# Shaping an antibody against a bacterial sulfurtransferase

An arginine on a loop of the target, a bacterial rhodanese-related sulfurtransferase, sits where both chains of an antibody Fv can reach it. Its side chain offers a positive charge, hydrogen-bond donors and a flat face for packing. All structures and binding effects described here are computed, and only experiments could confirm them.

Target sequence: MSWLINWYKNQCDGDWEHCYGVRISSLDNPGWRLSVSLGETGLESKKFIDIEIERTESDWVHCFIKNRSFEAACGVSNLMEAIEIFRKWVEN

Starting antibody: VH: EVQLVESGPSLVKPSQTLSLTCSVTGDLIGRYVWNWIRKFPGNKLEFMGYISPKGYTLYKPSLKSRISITRDTSKNQYFLQLNSVTAEDTATYYCAREPPIDSSDIDGILYWGQGTSVTVSS VL: DIQMTQTTSSLSASLGDGITISCRASQDINKRLNWYQQKPDGTVKLLIYYASNLASGVPSRFSGSGSGTDYSLTISNLEQEDIATYFCQQFYDYIYTFGGGTKLEIK

Structure prediction before any mutation:
């Protein structure tokens, strides 16, 4: 979580945060959705290989790029795992 | 509702700069990704590049040394410049718009202009 | 560059028939593939996005399928208005590339 907060702060320049953003919401699966805008961050051209991890009905993470955003859907306990997948991708 | 109209010269001499304008009505250009795409004789389509809401540009690598995409938000227009043209740049040029950023589940080039034909010949 | 190949450059079919247009990518593009229709008057429309999703206002007789490197556009119950050239396009990266097109004629 701290890493994502700092990443978001580094994108904010008085303009980016008015066009783009980070969204975290609940899903009725149940679970979480994470959406991180990549537009004009230097990451929009970076390749991402889709991740589909299904361990149990309640322990799962799906990550992909769509419309210049990092998109993740996950189980109720997997939000930090989704954030870690994003961090590893950004830093490698 | 959204309309894109390409304008510029239909004939350009070799070694000169091709300059095209896309005039947009029905929406503001500062909210979208705007493309330039061209169609060669023989019906091959080529993505040339795009400009994003804050002015970030992405260019096809083979064109990067001679292409420039810019915009004028006050006129609701964006532009293509292609330097040092040759006969191989003869094509129909399209401006095009992608879906709204972060608010659409559609991924693709939604609105295309009618195209403008450009011949590079001496 | 990811190369997109449509091996069939033209097709001829009768009204009411079904046809399938193939598109192959030079690498796995994980369904990041769109289909466009260009009418004879030059107008271009998005038909299918993300390999299989029908764009708004597109008749249900159009459908898309495929995964990995191999993709298809299917048109059932062909109508006169379907005379056009059809292009596939990858967006696996944002240096988009297009297939060579398949021209459909109705006899």

Numbering runs sequentially along each chain rather than by an antibody scheme. Antibody residues are labelled heavy-chain or light-chain, and the rest belong to the target.

In the starting model, that arginine, Arg68, forms a salt bridge with heavy-chain Glu98 among tyrosines from both chains. The heavy-chain loop CDR-H2 faces the target's acidic Asp13, Asp15 and Glu40, CDR-H3 meets Lys66 and Asn67, and the light chain reaches Lys47 and Asp50.

## 1. Heavy-chain Y50D/K54L

The mutant containing heavy-chain Y50D/K54L is predicted to bind more loosely than the starting design. Before these CDR-H2 swaps, heavy-chain Tyr50 hydrogen-bonds to target Glu44 and rests against Arg68. Heavy-chain Lys54 forms a salt bridge with Asp13 and lies along Asp15, Trp16 and Glu40.

The mutant cannot be placed reliably on the target. Adding a negative charge and removing a positive one probably suits this acidic surface poorly, but neither swap can be blamed alone.

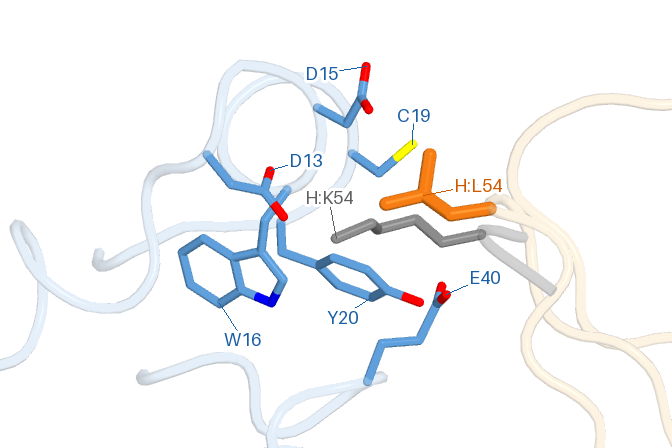
Heavy-chain K54L, with the old side chain in gray, the new one in orange, and target residues including Asp13, Asp15 and Glu40 in blue. In every panel, a dashed line is a polar contact in that particular model; the text counts only contacts that most of the models share.

## 2. Light-chain Y94I

Built into the starting design, light-chain Y94I greatly loosens predicted binding. The original CDR-L3 tyrosine lies against target Glu44 and Arg68 and hydrogen-bonds to the Arg68 backbone. No dependable pose emerges for the mutant, but isoleucine has neither the ring nor the hydroxyl, so it probably cannot fill the same role.

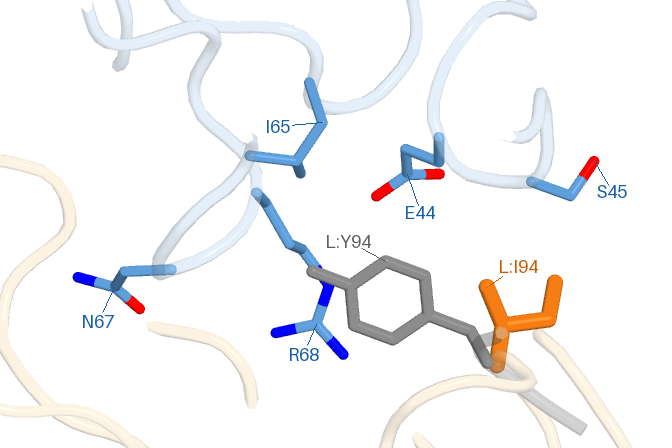
Light-chain Y94I beside target Glu44, Asn67 and Arg68.

## 3. Light-chain I95K

Light-chain I95K gives a stronger predicted binder than the starting design. The CDR-L3 isoleucine has no lasting contact with the target, and the lysine only grazes Ser45.

Next door, light-chain Tyr94 gains a hydrogen bond to the Asn67 backbone but leaves Glu44. Light-chain Asp93 loses its salt bridge to Lys47, and heavy-chain Pro100 its backbone hydrogen bond to Asn67. These mixed changes do not clearly explain the gain. The mutant becomes the best design so far.

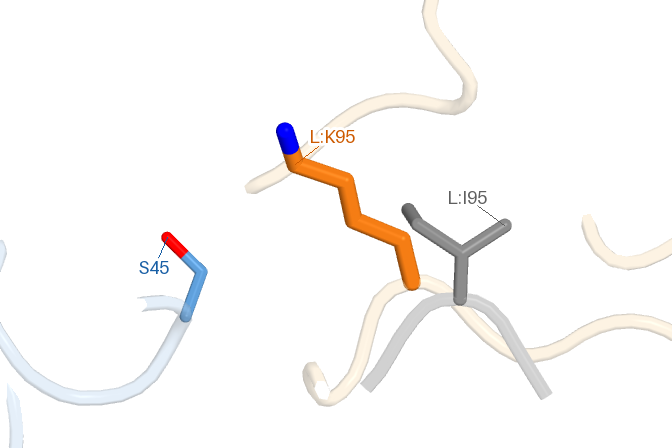
Light-chain I95K beside target Ser45.

## 4. Heavy-chain Y50M / light-chain Y50F

With heavy-chain Y50M and light-chain Y50F, computed affinity falls far below that of the best design so far. The heavy-chain tyrosine hydrogen-bonds to target Glu44 and Arg68 at this stage, while the light-chain one, in CDR-L2, only brushes Ile65 and Lys66.

Both swaps remove a hydroxyl, and the mutant's placement is uncertain. The heavy-chain position has more contacts to lose, though the pair does not isolate it.

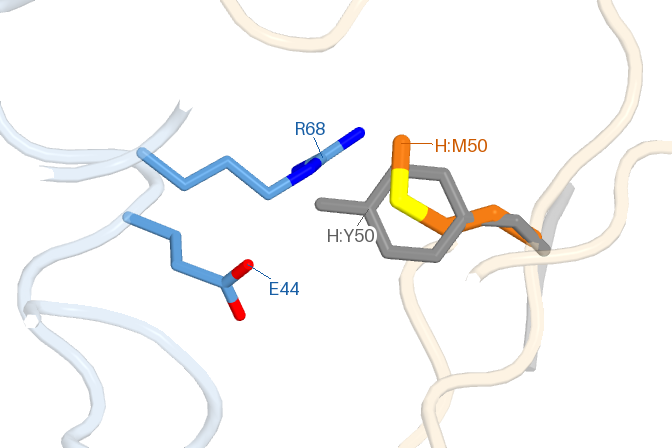
Heavy-chain Y50M with target Glu44 and Arg68.

## 5. Heavy-chain K54Y

Compared with the best design so far, heavy-chain K54Y is predicted to reduce affinity sharply. Tyrosine cannot reproduce the lysine's salt bridge to target Asp13, and it brings a rigid ring where a flexible chain runs past Asp15, Trp16 and Glu40. There is no trustworthy pose to inspect, but this single swap suggests that the acidic patch prefers a slender, positive partner.

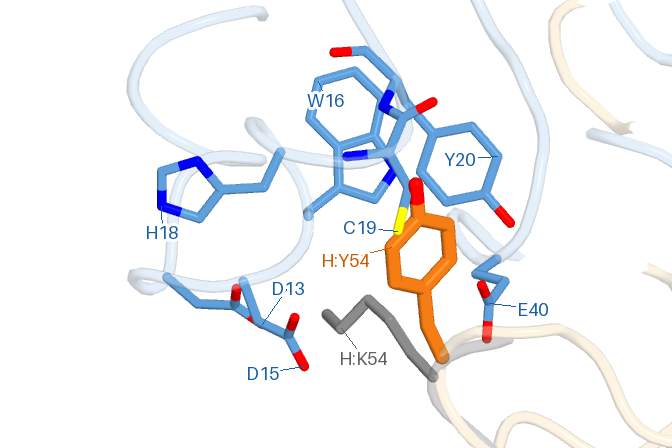
Heavy-chain K54Y laid onto the earlier design's pose, near target Asp13, Asp15, Trp16 and Glu40.

## 6. Light-chain Y92E

Bearing light-chain Y92E, the antibody is expected to bind less strongly. In the best design so far, this CDR-L3 tyrosine leans on target Lys47 and hydrogen-bonds to the Phe48 backbone. Glutamate trades those contacts for a salt bridge to Lys47, and light-chain Asp93 loses its packing on that lysine.

Charged groups must shed some water to pair up, which may be why the new bridge fails to repay what is lost.

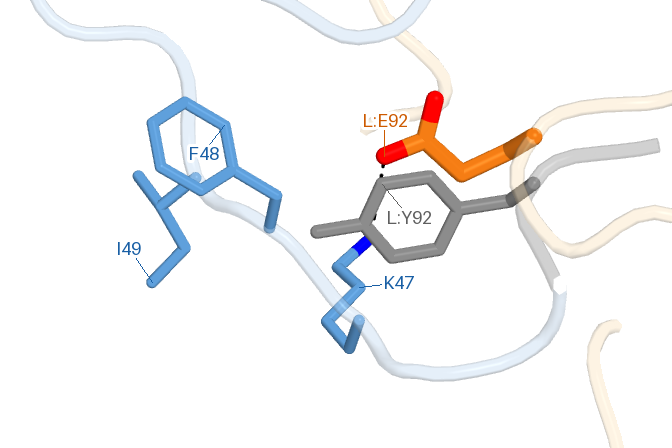
Light-chain Y92E with target Lys47, Phe48 and Ile49.

## 7. Heavy-chain K54R / light-chain N30Y

The mutant containing heavy-chain K54R and light-chain N30Y is modelled as binding more tightly. Arginine keeps the salt bridge to target Asp13, adds bridges to Asp15 and Glu40, and reaches Cys19. Its broad, positive tip is well suited to a cluster of carboxylates.

In CDR-L1, tyrosine replaces the asparagine's hydrogen bond to target Asp50 with packing against Ile49 and Asp50. Light-chain Tyr92 also settles against Phe48, while heavy-chain Gly55 loses a backbone hydrogen bond to Glu40. Either swap could supply the gain, and both are carried forward alongside light-chain I95K.

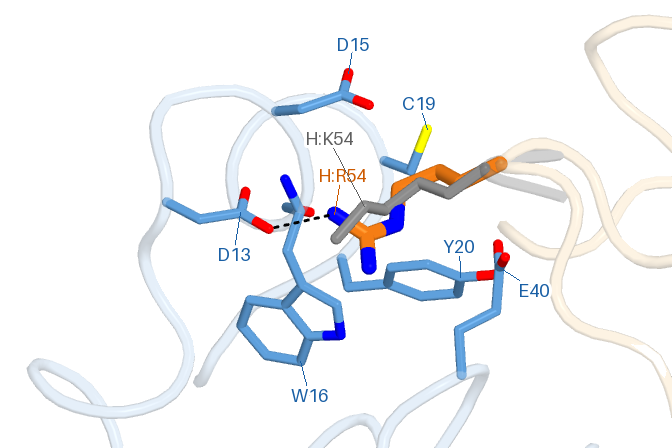
Heavy-chain K54R among target Asp13, Asp15, Trp16, Cys19 and Glu40.

## 8. Heavy-chain D107F / light-chain D93A

Introduced into the best design so far, heavy-chain D107F and light-chain D93A loosen predicted binding severely. The heavy-chain aspartate, in CDR-H3, touches target Asn67 and hydrogen-bonds to its backbone, while the light-chain aspartate rests on Lys47. A phenylalanine side chain cannot make that bond, and alanine has little reach. With no reliable pose, their shares of the loss remain unknown.

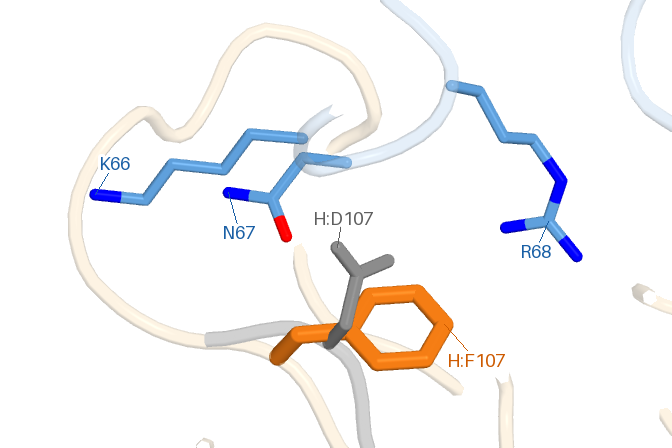
Heavy-chain D107F near target Lys66, Asn67 and Arg68.

## 9. Heavy-chain Y56G / light-chain Y92D

Heavy-chain Y56G with light-chain Y92D makes a much weaker predicted binder than the best design so far. Glycine keeps the CDR-H2 backbone hydrogen bond to target Glu40 but gives up the ring that covers Glu40 and Gly42.

The new aspartate, like the glutamate in mutant 6, pairs with Lys47 at the expense of packing and the bond to Phe48. Light-chain Gln27 and Asp93 also let go of Lys47. Losing aromatic surface on both chains plausibly outweighs the new charge pair.

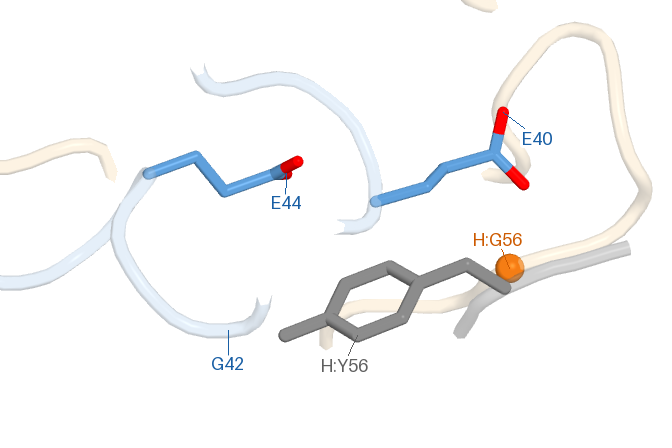
Heavy-chain Y56G with target Glu40, Gly42 and Glu44.

## 10. Light-chain D93A/Y96F

Computed affinity drops steeply with light-chain D93A/Y96F. The aspartate's contact with target Lys47 and the tyrosine's hydrogen bond to Arg68 both vanish, and neither replacement engages the target steadily. Heavy-chain Tyr56 and light-chain Tyr94 lose hydrogen bonds too. The missing hydroxyl is a reasonable suspect, but neither swap is tested alone.

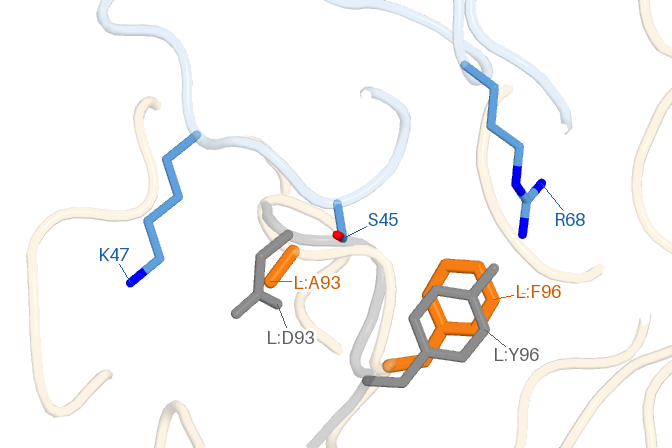
Light-chain D93A/Y96F with target Ser45, Lys47 and Arg68.

## 11. Heavy-chain P53R / light-chain Y50E

Heavy-chain P53R with light-chain Y50E is predicted to reduce affinity greatly. In the best design so far, the proline skims target Tyr20 and Glu40, and the tyrosine lies against Lys66. Both new charges look complementary to their neighbours, yet no convincing pose results. Proline may help shape CDR-H2, or the tyrosine's packing may matter, but the contacts cannot settle this.

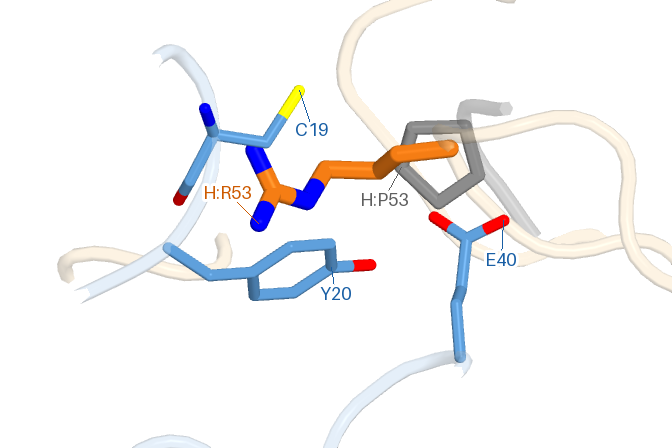
Heavy-chain P53R laid onto the earlier design's pose, near target Cys19, Tyr20 and Glu40.

## 12. Light-chain R32K

Carrying light-chain R32K, the antibody is expected to bind far less strongly. Lysine retains this CDR-L1 arginine's salt bridge to target Asp50 and its hydrogen bond to the Ile65 backbone. Only the contact between heavy-chain Tyr56 and Gly42 disappears, which hardly explains so large a loss. Even a conservative swap can be costly in the predictions.

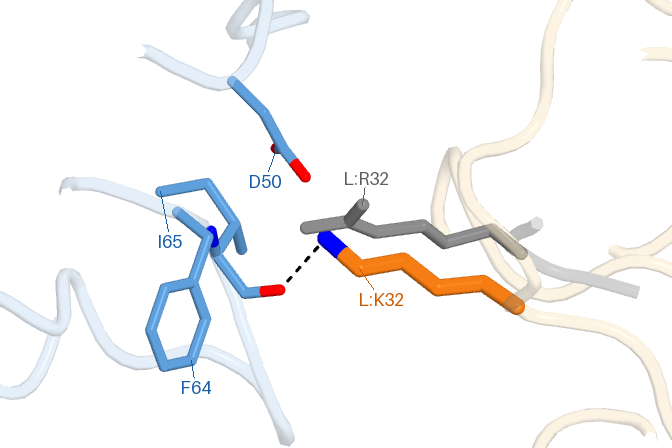
Light-chain R32K with target Asp50, Phe64 and Ile65.

## 13. Heavy-chain D107G

The mutant containing heavy-chain D107G is predicted to bind much more loosely. Glycine loses both the packing on target Asn67 and the hydrogen bond to its backbone. Heavy-chain Ile106 picks up a backbone hydrogen bond to Asn67, but heavy-chain Tyr56 and light-chain Gln27 lose contacts elsewhere. This single swap suggests that the aspartate anchors CDR-H3 to the target loop, in keeping with mutant 8.

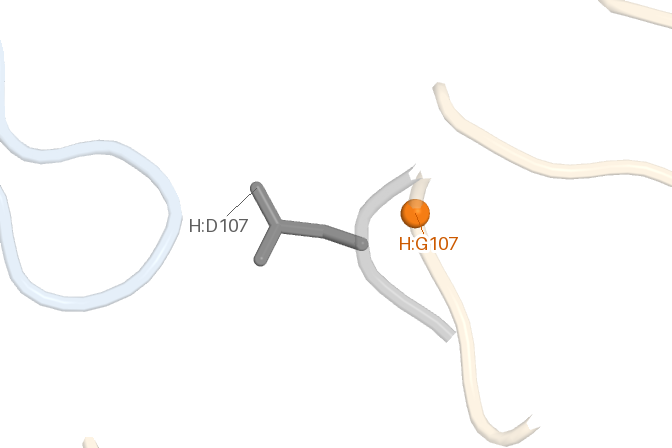
Heavy-chain D107G, with the old antibody laid onto the new pose and no target residue near enough to draw.

## 14. Heavy-chain S104L

Placed in the best design so far, heavy-chain S104L greatly loosens modelled binding. The serine's backbone hydrogen-bonds to target Asn67, whereas leucine merely brushes Lys66. Leucine has the same backbone atoms, so its bulkier, nonpolar side chain may act by changing how CDR-H3 sits.

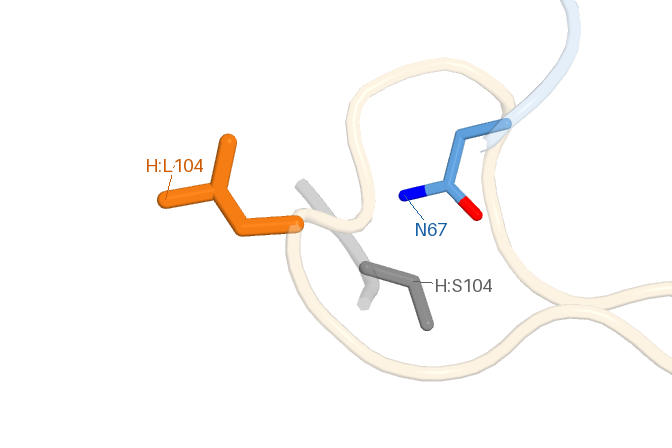
Heavy-chain S104L beside target Asn67.

## 15. Light-chain Y30N/Y92P

Light-chain Y30N/Y92P yields a weaker predicted binder than the best design so far. The restored asparagine regains its hydrogen bond to target Asp50 but lacks the tyrosine's packing on Ile49 and Asp50. Proline keeps none of the contacts with Lys47 and Phe48. The result fits a preference for rings along this loop, without showing which ring matters more.

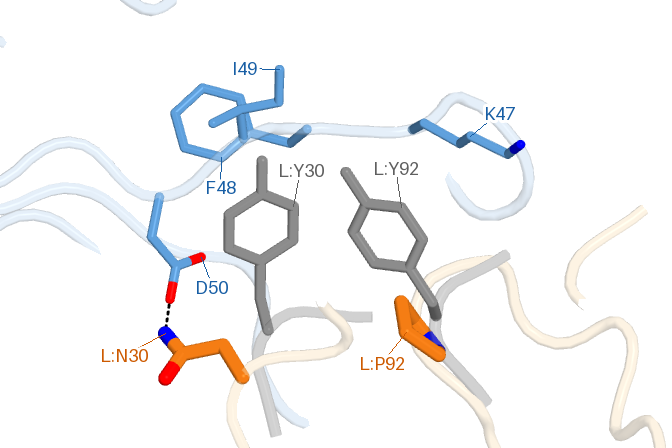
Light-chain Y30N/Y92P along target Lys47, Phe48, Ile49 and Asp50.

## 16. Heavy-chain Y56R / light-chain R32L

With heavy-chain Y56R and light-chain R32L, computed affinity is far lower. The first swap removes the ring over target Glu40 and Gly42. The second installs a side chain unable to pair with Asp50 or hydrogen-bond to the Ile65 backbone. The mutant's pose is unresolved, and either change could be responsible.

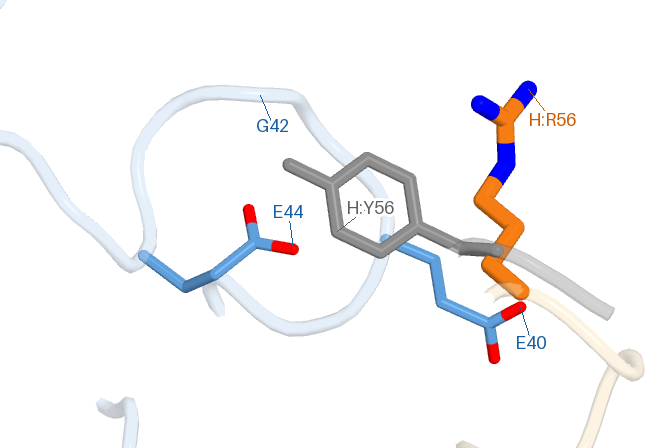
Heavy-chain Y56R near target Glu40, Gly42 and Glu44.

## 17. Heavy-chain D105E / light-chain Y30N

Relative to the best design so far, heavy-chain D105E with light-chain Y30N is predicted to reduce affinity. The CDR-H3 aspartate packs against target Lys66 and forms a salt bridge with it, while the longer glutamate scarcely meets it. The asparagine touches and hydrogen-bonds to Asp50 but leaves Ile49 uncovered. Poorer charge geometry and reduced packing may both contribute.

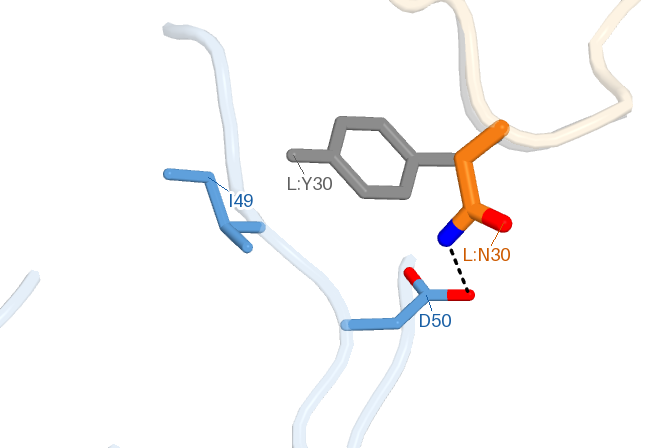
Light-chain Y30N with target Ile49 and Asp50.

## 18. Heavy-chain V33Y/S52G

Bearing heavy-chain V33Y/S52G, the antibody is predicted to bind more strongly. The CDR-H1 valine contacts only target Arg68. Tyrosine keeps that contact, extends to Glu40 and hydrogen-bonds to Tyr20. Glycine gives up most of the serine's contact with Glu40, perhaps making room for the ring, although the swaps are not tested separately.

Heavy-chain Gly55 also recovers its backbone hydrogen bond to Glu40, and light-chain Tyr94 its packing on Glu44. Both swaps are kept.

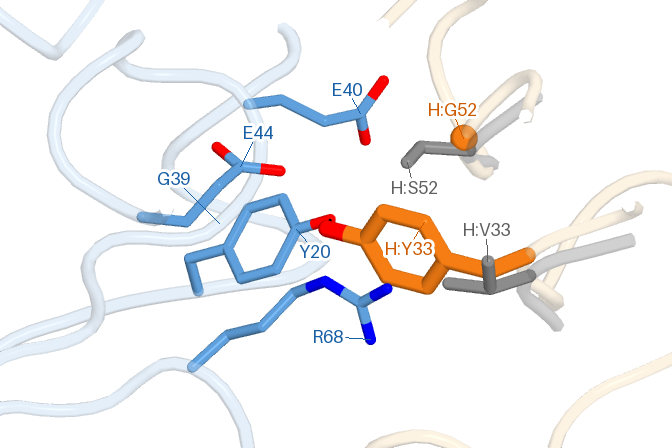
Heavy-chain V33Y/S52G with target Tyr20, Glu40, Glu44 and Arg68.

## What the target wants

Mutant 18 is the best design overall and is predicted to bind far better than the start. It carries heavy-chain V33Y/S52G/K54R and light-chain N30Y/I95K.

Final antibody: VH: EVQLVESGPSLVKPSQTLSLTCSVTGDLIGRYYWNWIRKFPGNKLEFMGYIGPRGYTLYKPSLKSRISITRDTSKNQYFLQLNSVTAEDTATYYCAREPPIDSSDIDGILYWGQGTSVTVSS VL: DIQMTQTTSSLSASLGDGITISCRASQDIYKRLNWYQQKPDGTVKLLIYYASNLASGVPSRFSGSGSGTDYSLTISNLEQEDIATYFCQQFYDYKYTFGGGTKLEIK

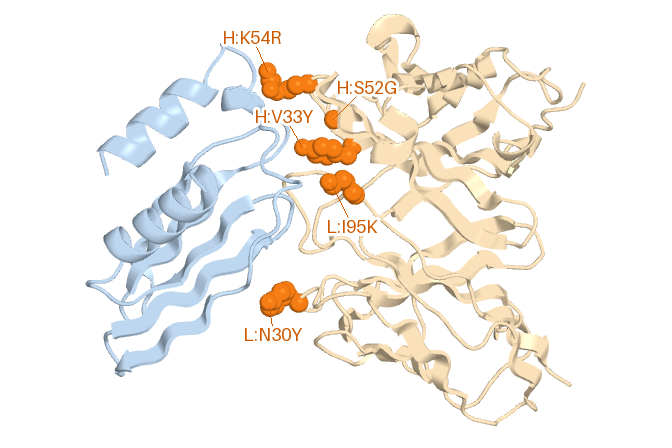
The final complex, with the target in pale blue, the antibody in pale orange and the side chains that differ from the start as orange spheres.

Around target Arg68, the predictions favor tyrosines, which can both pack and hydrogen-bond. Heavy-chain Tyr33 and Tyr50 and light-chain Tyr94 and Tyr96 surround it, with heavy-chain Glu98 as its charge partner. Heavy-chain Tyr33 is favored in company with a glycine at heavy-chain position 52.

At the acidic patch of Asp13, Asp15 and Glu40, they favor a long, positive side chain at heavy-chain position 54, with heavy-chain Tyr56 covering Glu40. Along the loop from Lys47 to Asp50, they favor rings at light-chain positions 30 and 92 and arginine at light-chain position 32. Beside Asn67, they favor the short, polar heavy-chain Ser104 and Asp107. Light-chain Lys95 helps for reasons the contacts leave unclear.

The predictions argue against trading a packed tyrosine for a salt bridge to Lys47, removing the positive charge that faces the acidic patch, and disturbing the small CDR-H3 residues at Asn67. They also caution against assuming that a swap is harmless because it keeps the same charge.